The target was a pyridoxamine 5'-phosphate oxidase N-terminal domain-containing protein from Bacillales.

Target sequence: MTDKQALEKKIIAVLEDNPYCSFGTVEGNQPKVRYMALFHDGLQLHLATSRKTHKVEELQSNPHVFLLAGYDGKWGREVLSIEGTAAVTSDDSLREKVWSKELKRWFSGPDDPDYVILDITPQRIELTSPDMDVQVWER

Starting nanobody, numbered sequentially along the chain: QVQLAESGGGLVQPGGSLRLSCSASGGFDLIQSVGWYRQAPGKQRELVASINFVFGGYTNYADSVKGRFTISRDNVEKRVYLEMNNLKPEDTAVYYCNAELMYPEYWGQGTQVTVSS

A model of the two together, with the target as the first chain:
Amino acid sequence: MTDKQALEKKIIAVLEDNPYCSFGTVEGNQPKVRYMALFHDGLQLHLATSRKTHKVEELQSNPHVFLLAGYDGKWGREVLSIEGTAAVTSDDSLREKVWSKELKRWFSGPDDPDYVILDITPQRIELTSPDMDVQVWER
Amino acid sequence: QVQLAESGGGLVQPGGSLRLSCSASGGFDLIQSVGWYRQAPGKQRELVASINFVFGGYTNYADSVKGRFTISRDNVEKRVYLEMNNLKPEDTAVYYCNAELMYPEYWGQGTQVTVSS
Repeated sequence: MTDKQALEKKIIAVLEDNPYCSFGTVEGNQPKVRYMALFHDGLQLHLATSRKTHKVEELQSNPHVFLLAGYDGKWGREVLSIEGTAAVTSDDSLREKVWSKELKRWFSGPDDPDYVILDITPQRIELTSPDMDVQVWER
Repeated sequence: QVQLAESGGGLVQPGGSLRLSCSASGGFDLIQSVGWYRQAPGKQRELVASINFVFGGYTNYADSVKGRFTISRDNVEKRVYLEMNNLKPEDTAVYYCNAELMYPEYWGQGTQVTVSS
């Protein structure tokens, strides 16, 4: 196992432990951040949202995103800082994988035309350990 | 499920002030942020100001309104305000509030602001 493969497994383990993230986008020249439920398949990240949101509209203009996972107001946990790009997709397989009963409050089902997935490809991931050591993964 | 209503628009002379209000019913405590957007005829909608509910009340402003506009929230009255001072003719637009939740967003119907002598 390469050092990169070992780091990837460690990152995936931290993703498994952190079902939510802070999700940053750029709207015009302004940063916006919100708290979102975080899903993943390996290092590929998935966020559920509605097609009818302005974040989806802005991502079609500027796909650059940032995610922070693991920070809870204290230092003592592993933290992921993730730079990447997002594509908006209605892929049936991804929508089914991400679907949960929580989403029934907002969408009629996994085939709701407004239900979309932000398919996020990381370019750079920093894993910060509790002792503040940083390991860097790059695509 | 969240319903938004804007108020406080109107006609004002250049240099004047207005206070816009955005009320939310059915889910104020689910809101993660509120933004004020504006759209003038023939122009694209633009973000004017935003206030975060989750990350310590962080605010953000378009460069064109910095120092003149102030966004704020009132958790007791379940409202978000946009204080607009030193208004200019270029501030003329329909102003919309937007509430972002984890999965959906909601828009109000808009309130007209007209700055004219």

Every structure and binding outcome here came from computational prediction, and none was measured.

## Candidate 1: positions 54 and 103

The binder with Val54Ile and Tyr103Val was predicted to be a far weaker hit than the current lead, our starting design. The binder's Val54, in CDR2, had only grazed the target's Tyr35. Its Tyr103, in CDR3, had nestled among the target's Ala48, Glu102, Leu103, Trp106 and Phe107, hydrogen bonding to Glu102 and, through its backbone, to Thr49 and Ser50. The candidate could not be placed reliably. Losing that ring was the likelier cause, though the two replacements came together.

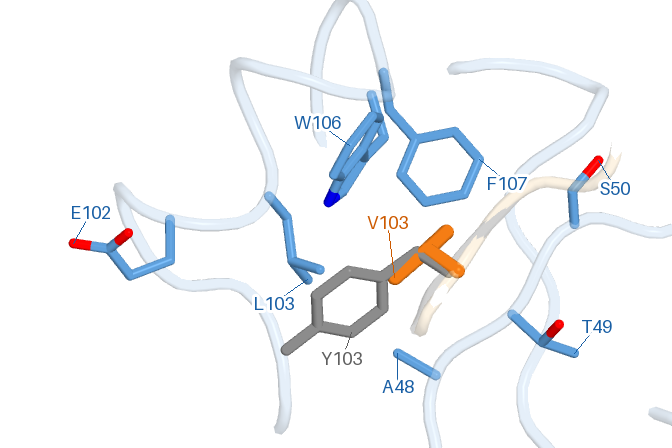
Tyr103Val near the target's Ala48, Glu102, Leu103, Trp106 and Phe107, with the old side chain gray, the new one orange and target residues blue. These views use one predicted model apiece and draw its polar contacts as dashes; the discussion ignores those that don't recur across predictions.

## Candidate 2: positions 33 and 106

For Ser33Asn with Tyr106Pro, the predicted outcome was a large loss of affinity against the current lead. The binder's Ser33, in CDR1, had no lasting target contact, and its Tyr106, in CDR3, merely brushed the target's Trp106. Such sparse contacts did not explain why no dependable binding arrangement emerged. Proline restricts the backbone, so it may have disturbed the loop.

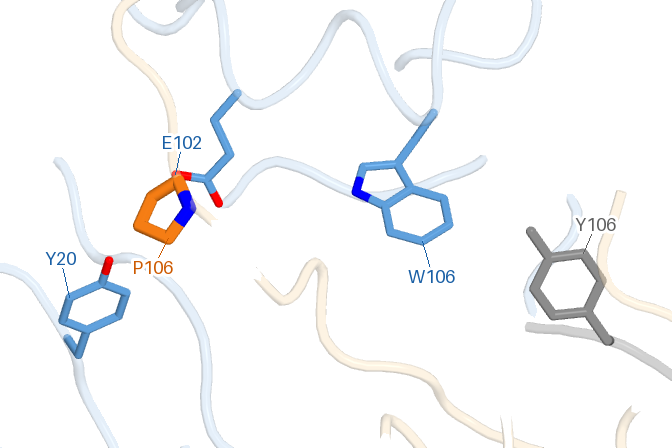
Tyr106Pro, overlaid on the earlier design's pose, with the target's Tyr20, Glu102 and Trp106.

## Candidate 3: positions 58 and 106

With Tyr58Ser and Tyr106Asn, the nanobody was expected to bind much more loosely than the current lead. The binder's Tyr58, in CDR2, had lightly touched the target's Pro31, and its Tyr106 had been just as peripheral. With both rings gone, the placement became uncertain. Again the contacts said little, and perhaps these tyrosines helped support the binder's own loops.

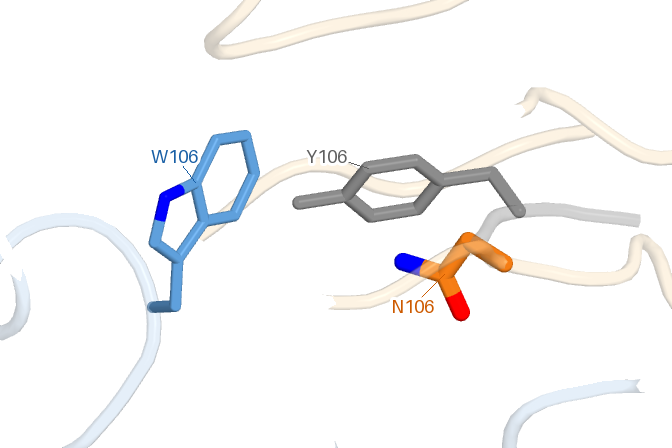
Tyr106Asn beside the target's Trp106.

## Candidate 4: positions 32 and 103

Predicted binding by the Gln32Lys and Tyr103Ile variant trailed far behind that of the current lead. The binder's Gln32, in CDR1, had rested against the target's Tyr35 and hydrogen bonded to its backbone. Lysine brought a positive charge near the target's Arg34, while isoleucine at binder position 103 lacked tyrosine's flat ring and hydroxyl. Either could have cost the candidate its well-defined position.

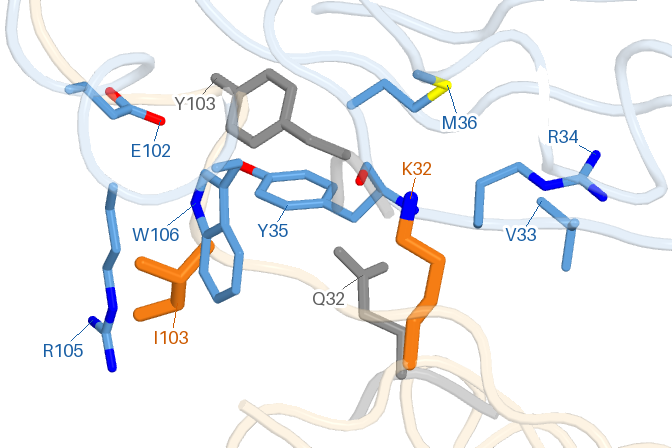
Tyr103Ile and Gln32Lys, overlaid on the earlier design's pose, with target residues including Arg34, Tyr35, Glu102 and Trp106.

## Candidate 5: positions 100 and 106

Introducing Glu100Asp and Tyr106Thr was predicted to lower binding sharply from that of the current lead. The binder's Glu100, in CDR3, had formed salt bridges with the target's Arg34 and Lys55. Aspartate kept the charge but shortened the reach, which might have strained those bridges, although no trustworthy complex emerged to show it. Every replacement of the binder's Tyr106 had also accompanied a large predicted loss, so that position was equally suspect.

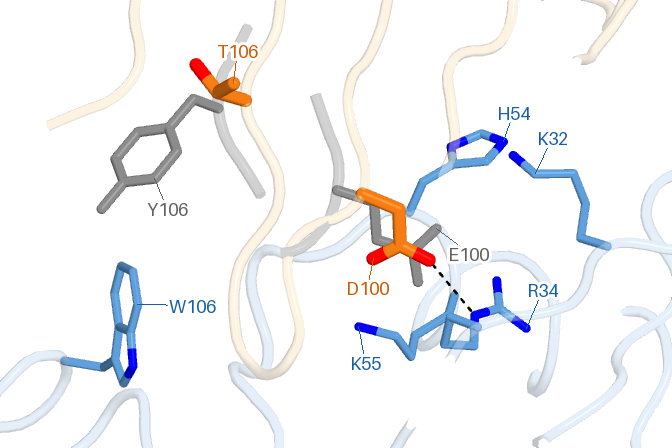
Glu100Asp and Tyr106Thr with the target's Lys32, Arg34, His54, Lys55 and Trp106.

## Candidate 6: positions 103 and 105

The binder with Tyr103Trp and Glu105His was a far weaker predicted hit than the current lead. The binder's Glu105, in CDR3, had lain against the target's Thr53 and His54, hydrogen bonding to the histidine's side chain and backbone. Replacing it removed an acidic hydrogen bond acceptor, while tryptophan may have been too bulky for the pocket around binder Tyr103. The resulting complex was too uncertain to distinguish these explanations.

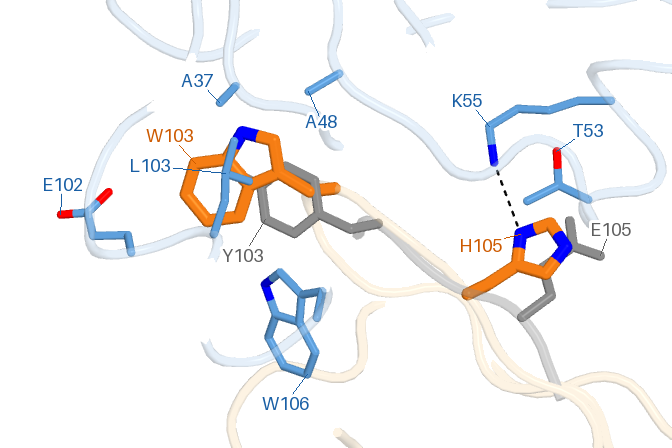
Tyr103Trp and Glu105His with target residues including Ala48, Thr53, Lys55, Glu102 and Trp106.

## Candidate 7: positions 50 and 105

For Ser50Tyr with Glu105Asp, the predicted outcome was a gain of affinity over the current lead. In CDR2, the binder's Ser50 had scarcely reached the target's Lys32, whereas tyrosine lay against it and hydrogen bonded to the backbone of neighboring Val33. The binder's Asp105 kept contact with the target's Thr53 and the bond to the His54 backbone, but gave up the bond to that side chain. The framework's Leu47 also gained contact and a backbone hydrogen bond with the target's Gln30.

The tyrosine's longer reach was a plausible source of the gain, though it was not tested alone. Both replacements were carried forward.

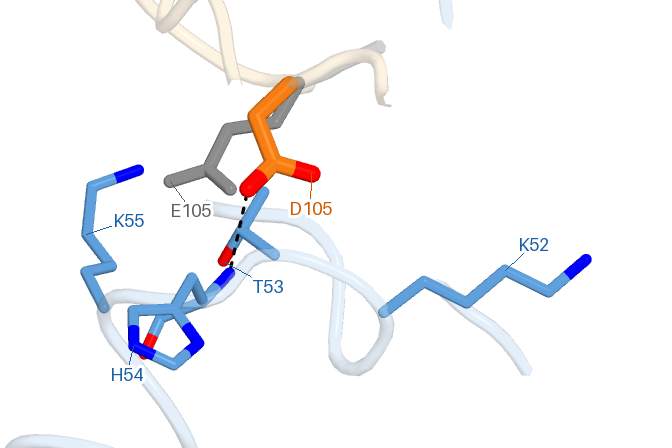
Glu105Asp beside the target's Lys52, Thr53, His54 and Lys55.

## Candidate 8: positions 55 and 104

With Phe55Asn and Pro104Phe, the nanobody was expected to bind about as tightly as the current lead. The binder's Phe55, in CDR2, had covered the target's Ser22, Val33 and Arg34, but asparagine only skimmed Val33. Meanwhile, phenylalanine at CDR3 position 104 extended proline's contact with the target's Trp106 to include Ser50 and Phe107. A ring lost in one place may have offset a ring gained in another. Neither replacement was kept from this candidate.

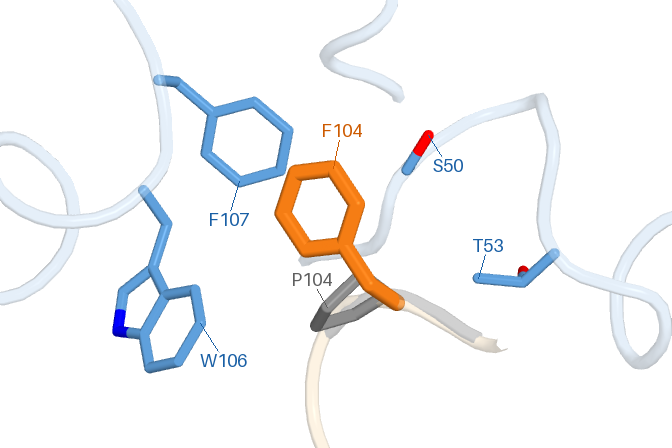
Pro104Phe with the target's Ser50, Thr53, Trp106 and Phe107.

## Candidate 9: positions 50 and 103

Predicted binding by the Tyr50Phe and Tyr103Lys variant fell well short of that of the current lead. Phenylalanine removed the hydroxyl from binder Tyr50, which had hydrogen bonded to the target's Val33 backbone. Lysine at binder position 103 offered a flexible, charged chain to a largely hydrophobic pocket. The target's nearby Glu102 apparently could not compensate, and no convincing arrangement was found.

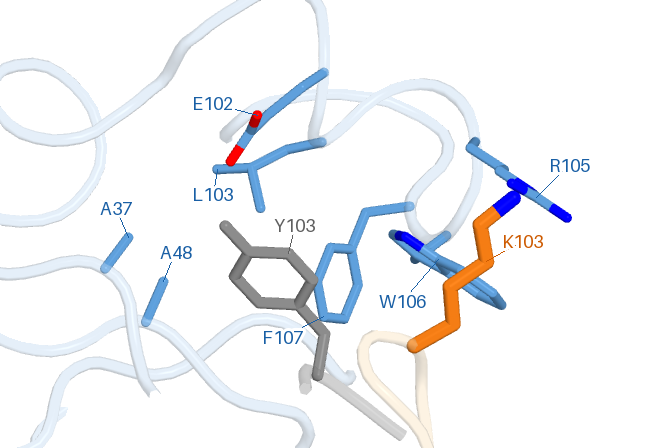
Tyr103Lys, overlaid on the earlier design's pose, with target residues including Ala48, Glu102, Leu103, Trp106 and Phe107.

## Candidate 10: positions 30 and 103

Introducing Leu30Arg and Tyr103Asn was predicted to lower binding relative to the current lead. The binder's Leu30, in CDR1, had brushed the target's Arg105 and Trp106, while arginine found no stable partner. The binder's Asn103 still touched the target's Trp106 and made a backbone hydrogen bond to Lys55, but tyrosine's other contacts vanished, suggesting an underfilled pocket. Elsewhere, the binder's Asp105 gained contact with the target's His54, but its Leu101 left the target's Trp106, and its Glu100 came close to the target's like-charged Glu58.

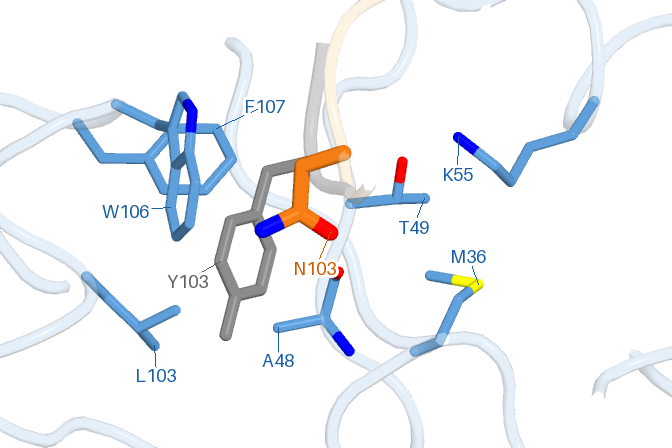
Tyr103Asn with target residues including Ala48, Thr49, Lys55, Trp106 and Phe107.

## Candidate 11: positions 50 and 103

The binder with Tyr50Asp and Tyr103His was predicted to be a much weaker hit than the current lead. Aspartate at binder position 50 might have attracted the target's Lys32, but it sacrificed the ring that had lain against that residue. Histidine kept a ring at binder position 103, though a smaller, more polar one that probably suited the pocket less well. The model could not settle on a placement.

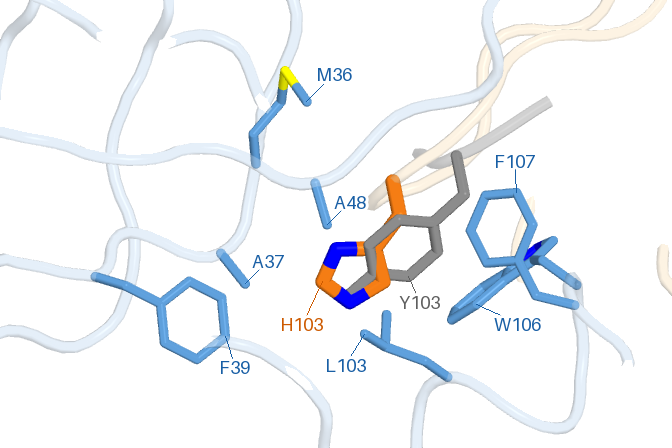
Tyr103His with target residues including Met36, Ala48, Leu103, Trp106 and Phe107.

## Candidate 12: positions 52 and 55

For Asn52Asp with Phe55His, both in CDR2, the predicted outcome was a gain of affinity over the current lead. The binder's Asp52 lost asparagine's hydrogen bond to the target's Val33 backbone and retained only a faint contact. Its His55, however, preserved phenylalanine's contacts with the target's Ser22, Val33 and Arg34, reached Tyr35 and hydrogen bonded to Ser22. The binder's Val54 also settled against the target's Tyr35.

Histidine seemed to combine the coverage that asparagine had lacked at position 55 with a polar bond that phenylalanine could not make. The credit belonged to the pair, and both replacements entered the current lead.

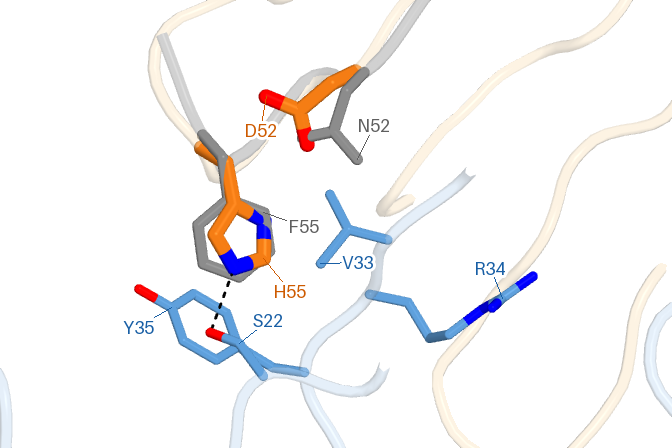
Phe55His and Asn52Asp with the target's Ser22, Val33, Arg34 and Tyr35.

## Candidate 13: positions 54 and 104

With Val54Ser and Pro104Phe, the nanobody was expected to bind more tightly than the current lead. The binder's Ser54 stayed against the target's Tyr35 and added a hydrogen bond to it through its own backbone. Its Phe104 again spread across the target's Ser50, Trp106 and Phe107, where proline had met only Trp106. The binder's Gln32 gained contact with the target's Arg34, and its Met102 formed a backbone hydrogen bond to the target's Lys55.

This fitted the idea that losing the ring at position 55 had masked a benefit from Phe104 in candidate 8, although serine could also have contributed. Both replacements were kept.

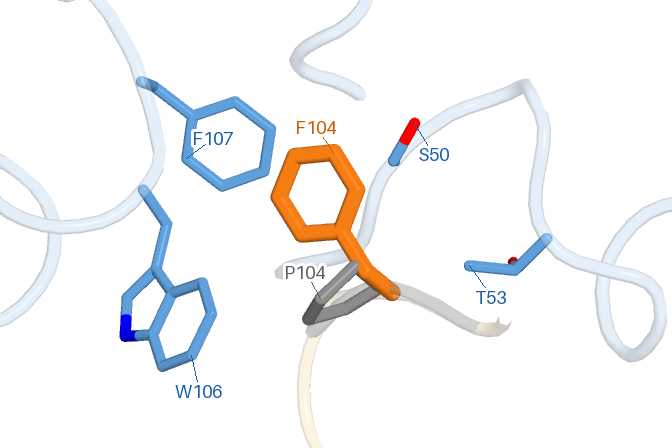
Pro104Phe beside the target's Ser50, Thr53, Trp106 and Phe107.

## Candidate 14: positions 30 and 101

Predicted binding by the Leu30Arg and Leu101Arg variant trailed that of the current lead. Both binder leucines had rested on the target's Trp106. Arginine maintained that contact at CDR3 position 101 but again found no steady partner at position 30. The binder's Gln32 also lost its close fit with the target's Arg34 and Tyr35, and its Met102 slipped from the target's Tyr20. Added positive charge may have been unwelcome so near the target's Arg105.

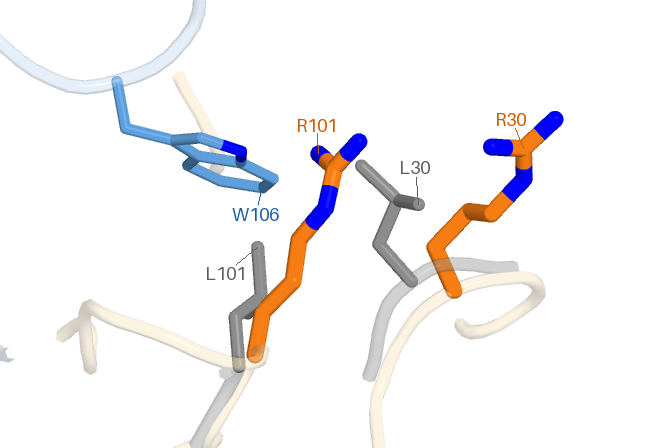
Leu101Arg and Leu30Arg around the target's Trp106.

## Candidate 15: positions 52 and 103

Introducing Asp52Arg and Tyr103Phe was predicted to lower binding greatly compared with the current lead. The binder's Arg52 lay against the target's Val33 and hydrogen bonded to its backbone, more than aspartate had done. Yet the binder's His55 lost its bond to the target's Ser22, while its Ser54 and Gln32 lost close contact with the target's Tyr35 and Arg34, respectively.

The binder's Phe103 retained most of the pocket contacts and both backbone links, and it reached the target's Ala37, but it lost contact with Phe107 and the hydrogen bond to Glu102. The missing hydroxyl, a disturbed CDR2 or both could have accounted for the drop.

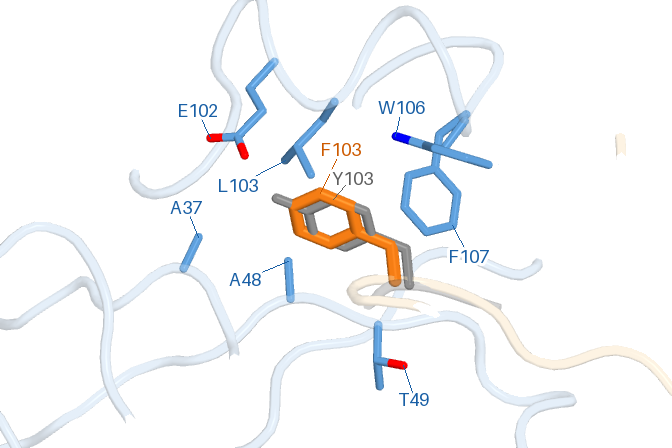
Tyr103Phe with target residues including Ala37, Ala48, Glu102, Trp106 and Phe107.

## The overall lead and the target's preferences

Candidate 13 was the best design overall, with a confidently modelled interface and far stronger predicted binding than the start. It carried Ser50Tyr, Asn52Asp, Val54Ser, Phe55His, Pro104Phe and Glu105Asp.

Final sequence: QVQLAESGGGLVQPGGSLRLSCSASGGFDLIQSVGWYRQAPGKQRELVAYIDFSHGGYTNYADSVKGRFTISRDNVEKRVYLEMNNLKPEDTAVYYCNAELMYFDYWGQGTQVTVSS

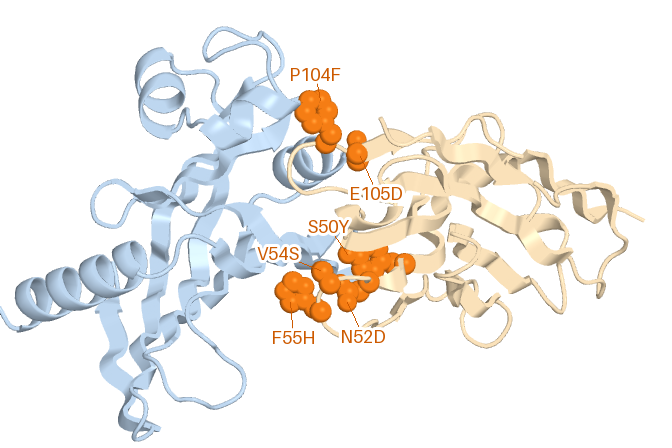
The whole final complex, with the target pale blue, the binder pale orange and side chains differing from the start as orange spheres.

So what did this target want? Since every candidate paired two replacements, the lessons for single positions remained inferences. Above all, the predictions favored tyrosine at binder position 103, with its ring in the pocket beside the target's Trp106 and a hydrogen bond to Glu102. They favored hydrophobic company around that tryptophan from the binder's Leu30, Leu101 and Phe104. Acidic side chains suited the neighboring polar patch, with binder Glu100 bridging the target's Arg34 and Lys55, and binder Asp105 meeting the target's His54 backbone.

Along the target's strands, the predictions favored polar rings: binder Tyr50 against the target's Lys32, and binder His55 bonding to the target's Ser22. The binder's Gln32, Ser54 and Met102 gathered around the target's Tyr35. Framework residues, never varied, completed the interface, including Tyr37 against the target's Glu27 and His54, and Arg45 paired with the target's Glu57.

The predictions argued against replacing binder Tyr103, even with another aromatic residue, against arginine at position 30, and against removing the ring at position 50. They also favored leaving binder Tyr106 in place, however little of the target it touched.